# A nanobody against a DUF6916 protein, one side chain at a time

The starting design was a 113-residue nanobody, modelled against the strands and neighbouring loops of a DUF6916 domain-containing protein from Oceanospirillaceae. Nothing here was measured: the structures were computed, and each effect on binding was judged from how a predicted interface was rated.

Target sequence: MEAITYDSMESLLGQQVTLSDQADNSVRLTISEVERTALDGDDWEAFAVSLEGQDDFRVPQGMYRLTHEAIGSGELFITAHGPTEYQAVISRKR

Starting nanobody: EVQLVESGGGVVQPGGSLRLSCVASRIDFDLGMMAWYRQTPGNQRDWLATILIDGETYYADSVKGRFTVSRDNAKNTVYLQMNSLRPEDTALYYCRDVNDGYWGQGTLVTVSS

Computed backbone of the complex, before any changes:
């Protein structure tokens, strides 16, 4: 079962998730917004997750594993949009 | 079951170029957000580049300026143009449909003098 869905991310609004790389380095990010994108519809599940960090680390853009006790883990692509602001865009064929 | 098929690998001299292609095995499967990875023996796959459905692109620092990812949605194909190749770029190269979780079988790129 896919851990990262619109519903699972929406259920975690305001909570921290763990983001880890392949070397097991990790940071905590807060889910601050979950929005369906224009592609979302009958053929695609499509949404964006906004994630907030802190001044004491930077997350380079790339592929990471997101983990939370309630949902397990999944992989996603992270982009940086400010010093502490990140986004993951999901586009999955229904 | 969908399989992704990479092609275009081969042997090339340092400084050379190659263009890789990635297609789906089924004509009725539209490629989503796509990424390229590479893997050397004994190591995990390294992310190189991602292209969104709308064509926006992102690159790992190690390949930025040398590699270009592109897509042709009419042909349901994603490409990786690799320029200024170095011996360190020798690897098995994979494409991935990131959010649907499908991987290709890989195409081998060897850069040797």
């Amino acid at each position: 079962m896919e851990a990262i869905t619109y519903d699972s991310m929406e259920s975690l609004l305001g909570q921290q998730v763990t983001l880890s790389d392949q070397a097991d380095n990790s940071v905590r990010l807060t889910i601050s917004e979950v929005e369906r994108t224009a592609l979302d519809g009958d053929d695609w599940e499509a949404f964006a997750v906004s994630l907030e960090g802190q001044d004491d680390f930077r997350v380079p853009q790339g592929m990471y594993r997101l983990t939370h006790e309630a949902i397990g883990s999944g992989e996603l692509f992270i982009t940086a949009h400010g010093p502490t602001e990140y986004q993951a865009v999901i586009s999955r064929k229904r | 079951e969908v399989q992704l098929v990479e092609s275009g690998g081969g042997v090339v001299q340092p400084g050379g170029s190659l263009r890789l292609s990635c297609v789906a095995s089924r004509i009725d499967f539209d490629l989503g957000m796509m990424a390229w990875y590479r893997q050397t023996p004994g190591n995990q796959r390294d992310w190189l580049a991602t292209i969104l459905i709308d064509g926006e692109t992102y690159y790992a620092d190690s390949v930025k300026g040398r590699f270009t990812v592109s897509r042709d949605n009419a042909k349901n194909t994603v490409y990786l143009q690799m320029n200024s190749l170095r011996p360190e770029d020798t690897a098995l190269y994979y494409c991935r449909d990131v959010n649907d979780g499908y991987w290709g079988q890989g195409t081998l790129v060897t850069v040797s003098s």

Numbering ran sequentially along each chain, without an antibody scheme. In the binder's CDR3, R96 formed a salt bridge with target E75, V98 rested on target M63, and N99 and D100 lay along target I90 to K93. Binder W47, T50 and Y58 gathered around target F77, while binder I53 met target W44. From CDR1, D30 paired with target K93 and M33 touched target V89. Framework Q44 and R45 reached target Q22.

Each round made one or two substitutions in the best design so far, the incumbent.

## Round 1: I53P/Y59I

The CDR2 pair I53P/Y59I was predicted to be deleterious and was dropped. Binder I53 had leaned on target W44, and the backbone of Y59 had hydrogen-bonded to target Q61. The variant could not be placed reliably. Proline restricts the backbone and may have distorted the loop, but neither substitution was tested alone.

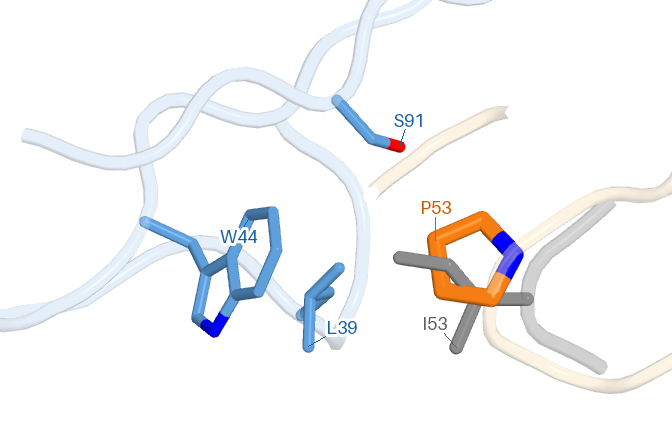
I53P near target L39, W44 and S91, with the old side chain gray, the new one orange and target residues blue. The close-ups each come from a single predicted structure, whose polar contacts are dashed; only those that persist from model to model count as bonds in the text.

## Round 2: M33I/D54S

M33I/D54S was predicted to be strongly deleterious, so the starting design stayed. Binder M33 had contacted target V89, whereas D54 had no consistent partner. With no dependable arrangement for the new complex, the cause remained open: isoleucine branches close to the backbone and may have fitted poorly, or the aspartate may have supported CDR2.

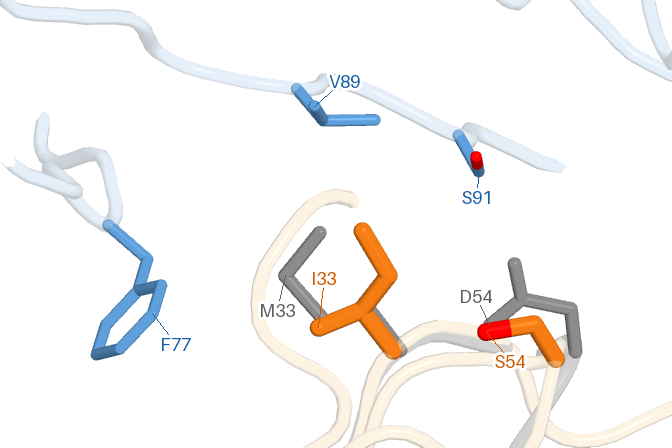
M33I and D54S, shown with target F77, V89 and S91.

## Round 3: M33L

M33L was predicted to be beneficial and gave a new incumbent. Where methionine had rested against target V89, leucine only grazed V89 and S91, so the contacts did not explain the gain. Leucine is similarly hydrophobic but less flexible, which may have suited this CDR1 position.

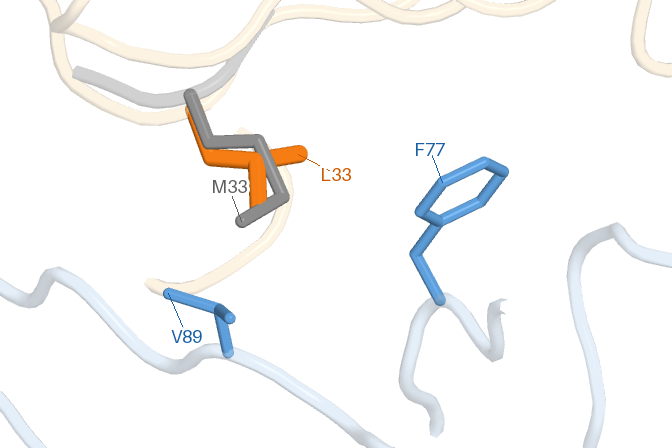
M33L beside target F77 and V89.

## Round 4: R96M

In CDR3, R96M was predicted to be deleterious and was not kept. The salt bridge to target E75 disappeared, and the uncharged methionine found no lasting contact. Binder D100 also lost its packing against target R92 and its hydrogen bond to the K93 backbone, suggesting that the charge pair helped position the rest of the loop.

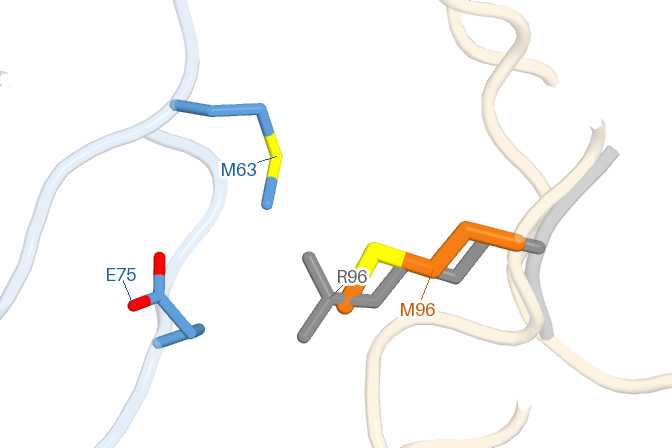
R96M with target M63 and E75.

## Round 5: I53L

I53L was predicted to be deleterious, and isoleucine stayed. In the incumbent, this CDR2 residue touched both W44 and S91 of the target; leucine kept only W44. Since the two side chains are isomers, the difference probably came from where they branch.

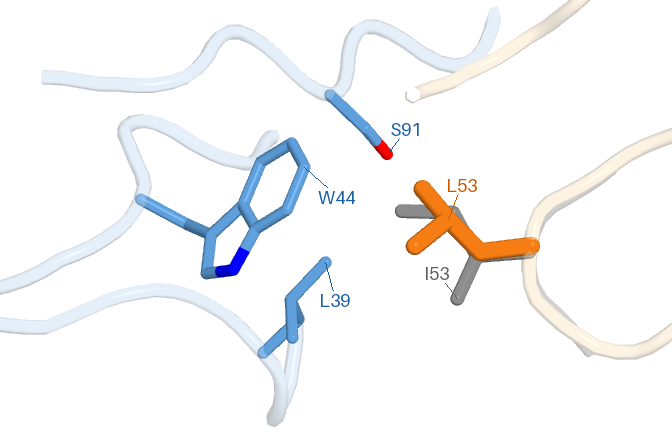
I53L among target L39, W44 and S91.

## Round 6: F29D/N99Y

F29D/N99Y was predicted to be strongly beneficial, and both substitutions were carried forward. Binder N99 had lain against target I90, S91 and R92, hydrogen-bonding to the S91 backbone. Tyrosine instead contacted target L76, I90 and R92 and bonded to the F77 backbone, while its own backbone kept a bond to R92.

In CDR1, D29 gave up the phenylalanine's contact with target K93, and binder D30 lost its salt bridge to that lysine. The tyrosine, combining a broad ring with a polar tip, offered a plausible explanation for the gain, but this round could not divide the credit.

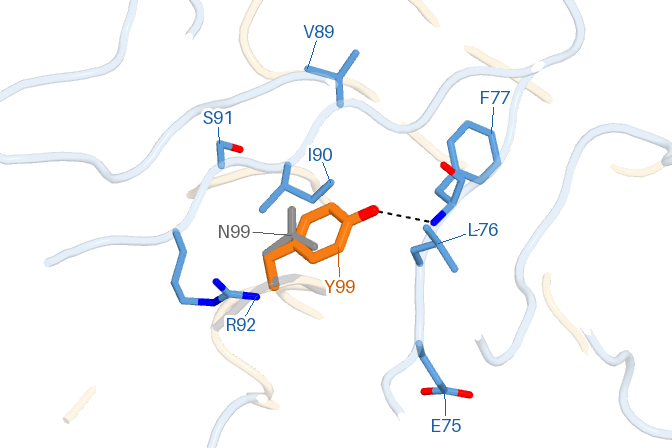
N99Y with target E75, L76, F77 and V89 through R92.

## Round 7: L33T/T50W

Together, L33T/T50W were predicted to be strongly deleterious and were discarded. Binder L33 had brushed target V89 and S91, and T50 had sat against target F77. No reliable binding geometry emerged afterwards. Tryptophan may have crowded F77, or threonine may have been a poor substitute beside the nonpolar V89.

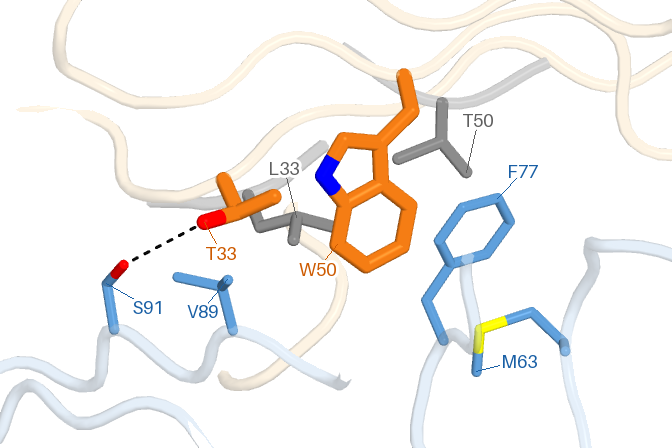
T50W and L33T near target M63, F77, V89 and S91.

## Round 8: G32D/Y99K

G32D/Y99K was predicted to be strongly deleterious, leaving the incumbent in place. Binder G32 had made glancing contact with target W44 and S91, and Y99 had spanned target L76 and I90. The variant's position was uncertain. Aspartate added bulk and charge where there had been no side chain, and lysine put a positive charge near target R92; either could have hurt.

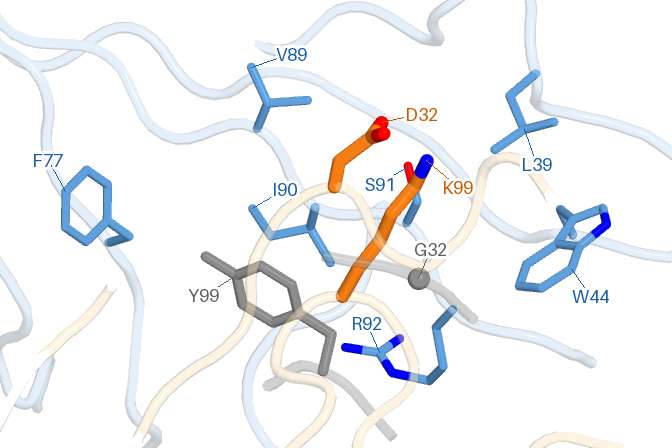
Y99K and G32D with target L39, W44, F77 and V89 through R92.

## Round 9: Y99S

The single substitution Y99S was predicted to be strongly deleterious and was rejected. The nanobody no longer settled convincingly on the target. Serine retains a hydroxyl, but was presumably too short to reach the target F77 backbone or replace the ring's packing against L76 and I90.

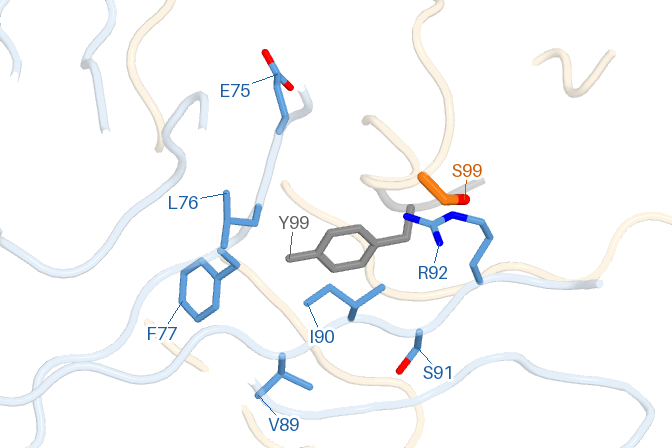
Y99S alongside target E75 through F77 and V89 through R92.

## Round 10: T50I/Y99F

T50I/Y99F was predicted to be strongly deleterious, and neither substitution was retained. Binder I50 still touched target F77. F99 packed broadly against target L76 and V89 through R92 but, lacking a hydroxyl, made no bond to the F77 backbone.

Elsewhere, binder L33 gained packing against target S91, while binder W47, V98 and D100 lost theirs against target Q61, M63 and R92, respectively. The interface seemed to have shifted, and either substitution could have contributed.

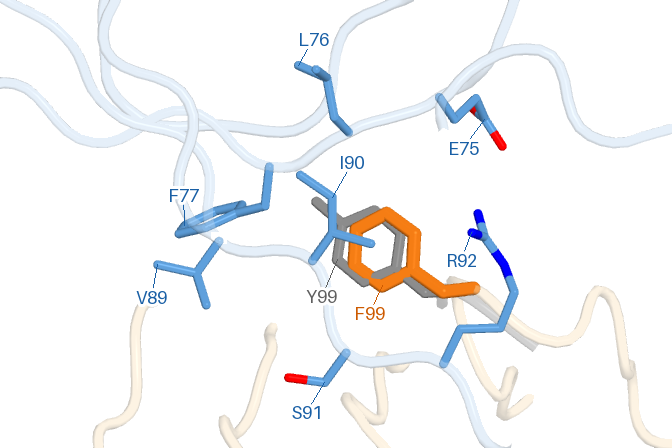
Y99F with target E75, L76, F77 and V89 through R92.

## Round 11: Y58F

Y58F was predicted to be neutral, so the incumbent kept its tyrosine. Phenylalanine made the same contacts with target Q61, F77 and T79. At this CDR2 position, the aromatic ring apparently did the work and the hydroxyl added little.

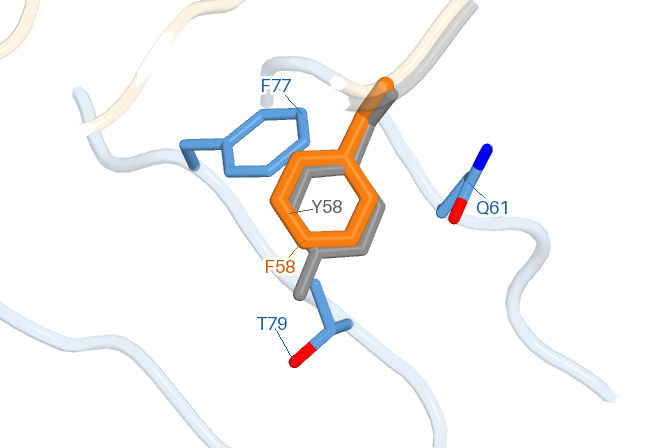
Y58F against target Q61, F77 and T79.

## Round 12: D30E/D100N

The pair D30E/D100N was predicted to be beneficial and entered the incumbent. Binder D30 had only skimmed target W44 and K93; glutamate, one methylene longer, hydrogen-bonded to W44. Binder N100 preserved the aspartate's bond to the target K93 backbone, while its packing moved from R92 to K93. Longer reach in CDR1, a neutral amide in CDR3, or both may have helped.

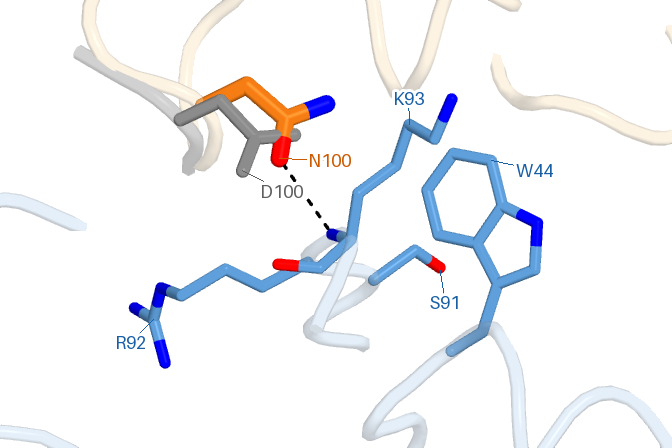
D100N near target W44, S91, R92 and K93.

## Round 13: Y99F

On its own, Y99F was predicted to be strongly deleterious, and tyrosine stayed. The ring still contacted target L76 and I90, now R92 as well, and the backbone bond to R92 survived. The hydrogen bond to the target F77 backbone vanished, as did one between binder Q44 and target Q22.

Only a hydroxyl had been removed. The same change had made little difference at binder position 58, so its value here probably came from having a backbone partner.

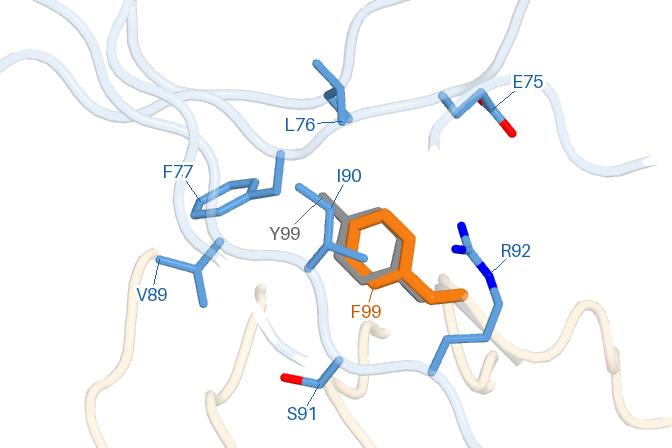
Y99F amid target E75 through F77 and V89 through R92.

## Round 14: N100L

N100L was predicted to be strongly deleterious and was set aside. Leucine rested on target R92 instead of K93 and could not reproduce the asparagine's hydrogen bond to the K93 backbone. Binder E30 also traded its hydrogen bond to target W44 for packing against W44 and K93 and a salt bridge with K93. Those gains apparently did not compensate for the lost bonds.

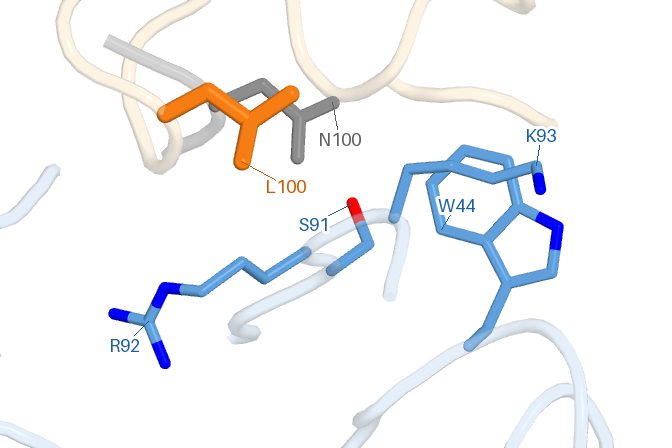
N100L with target W44 and S91 through K93.

## Round 15: V98S/Y99P

The adjacent substitutions V98S/Y99P were predicted to be strongly deleterious and went no further. No trustworthy model of the complex resulted. Serine removed the nonpolar side chain that had met target M63. Proline removed the ring and hydroxyl that had engaged target L76, I90 and F77, and may also have bent CDR3.

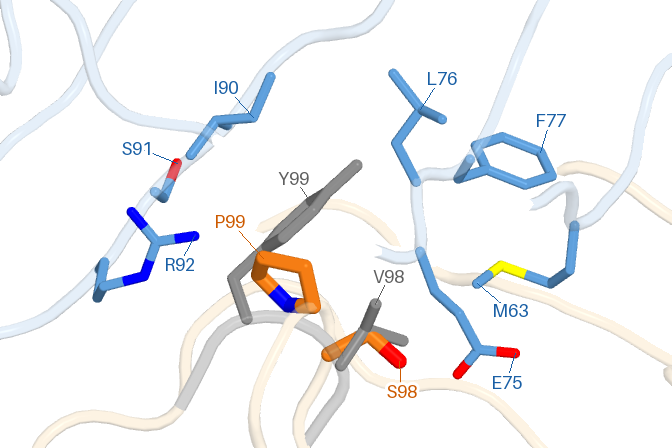
Y99P and V98S laid onto the earlier design's pose, with target M63, E75 through F77 and I90 through R92.

## Round 16: I53L/V98W

I53L/V98W was predicted to be strongly deleterious, and the incumbent stood. Binder I53 and V98 had contacted target W44 and M63, respectively, but the variant had no well-defined placement. I53L alone had carried a smaller penalty in an earlier background, which hinted that tryptophan was too bulky beside M63 without establishing it.

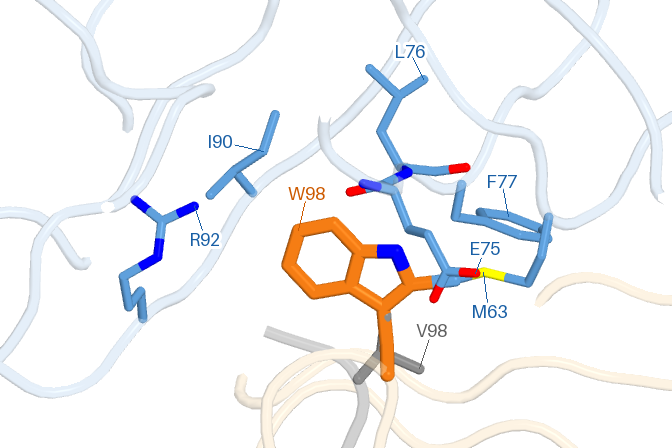
V98W near target M63, E75 through F77, I90 and R92.

## Round 17: Y58I

Y58I was predicted to be strongly deleterious and was not adopted. Isoleucine still met target Q61 and F77 but no longer reached T79, and binder I53 came away from target W44. Given that phenylalanine had been tolerated, this position seemed to need the length and flat face of an aromatic ring.

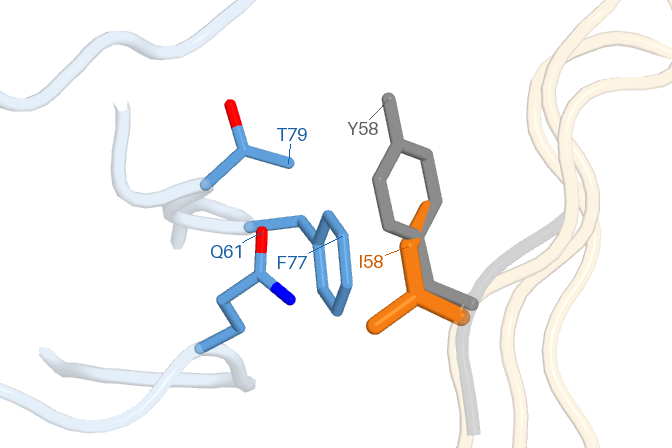
Y58I beside target Q61, F77 and T79.

## Round 18: E30D/Y99N

E30D/Y99N, which restored two starting residues, was predicted to be deleterious and was dropped. Binder D30 replaced the hydrogen bond to target W44 with packing and regained its salt bridge with K93. N99 left target L76 and bonded to the backbone of S91 instead of F77. Binder I53 picked up target S91, N100 shifted its packing from target K93 to R92, and binder Q44 lost its hydrogen bond to target Q22.

The penalty was milder than for Y99F, perhaps because asparagine still found a backbone partner, although the second substitution blurred that comparison.

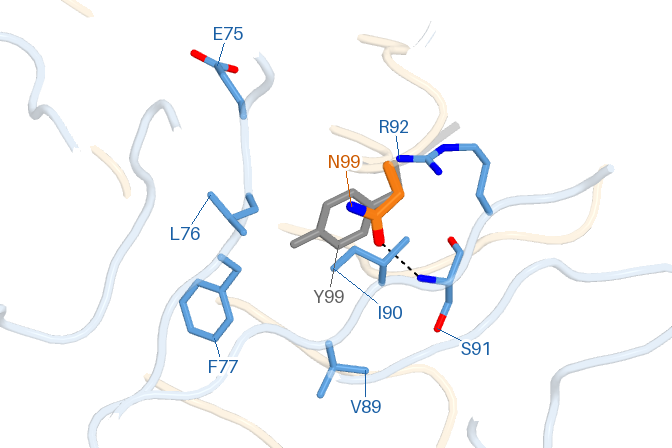
Y99N with target E75, L76, F77 and V89 through R92.

## The resulting design: F29D/D30E/M33L/N99Y/D100N

The best design overall was the incumbent from round 12, which also carried the substitutions of rounds 3 and 6. Together they were predicted to be strongly beneficial relative to the start, and the interface was modelled with confidence.

Final nanobody: EVQLVESGGGVVQPGGSLRLSCVASRIDDELGLMAWYRQTPGNQRDWLATILIDGETYYADSVKGRFTVSRDNAKNTVYLQMNSLRPEDTALYYCRDVYNGYWGQGTLVTVSS

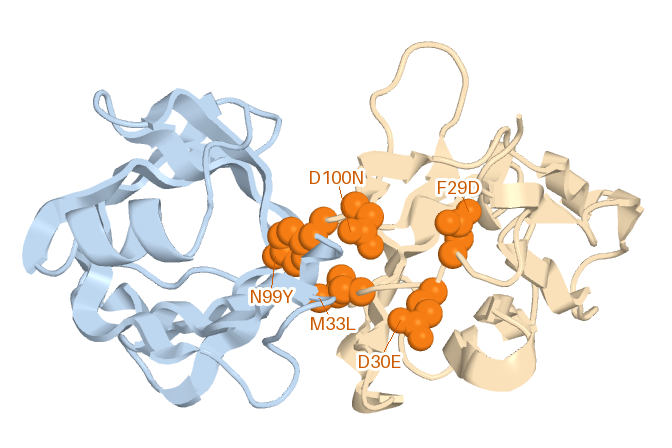
The whole final complex, with the target pale blue, the binder pale orange and side chains that differ from the start as orange spheres.

## What this target wanted from a binder

The predictions most clearly favored tyrosine at binder position 99, with its ring against target L76 and I90 and its hydroxyl at the F77 backbone. Around it, they favored arginine at 96 opposite target E75, and a polar residue such as asparagine at 100 to bond with the target K93 backbone. Valine at 98 appeared to suit target M63, though it was only ever changed in pairs.

Outside CDR3, they favored an aromatic ring at binder position 58 across target Q61, F77 and T79, isoleucine over leucine at 53 beside target W44, and leucine over methionine at 33. Binder D29 and E30 each arrived in a favorable pair, so their separate value remained unknown. Framework Q44, R45 and W47 also made contacts but were never varied.

The predictions argued against losing the charge at binder position 96, the ring at 58, or either ring or hydroxyl at 99, and against leucine at 100. Paired substitutions cautioned less firmly against proline in the contact loops and tryptophan at 50 or 98. Overall, the models favored closely fitted nonpolar side chains, combined with polar groups long enough to reach the target's backbone.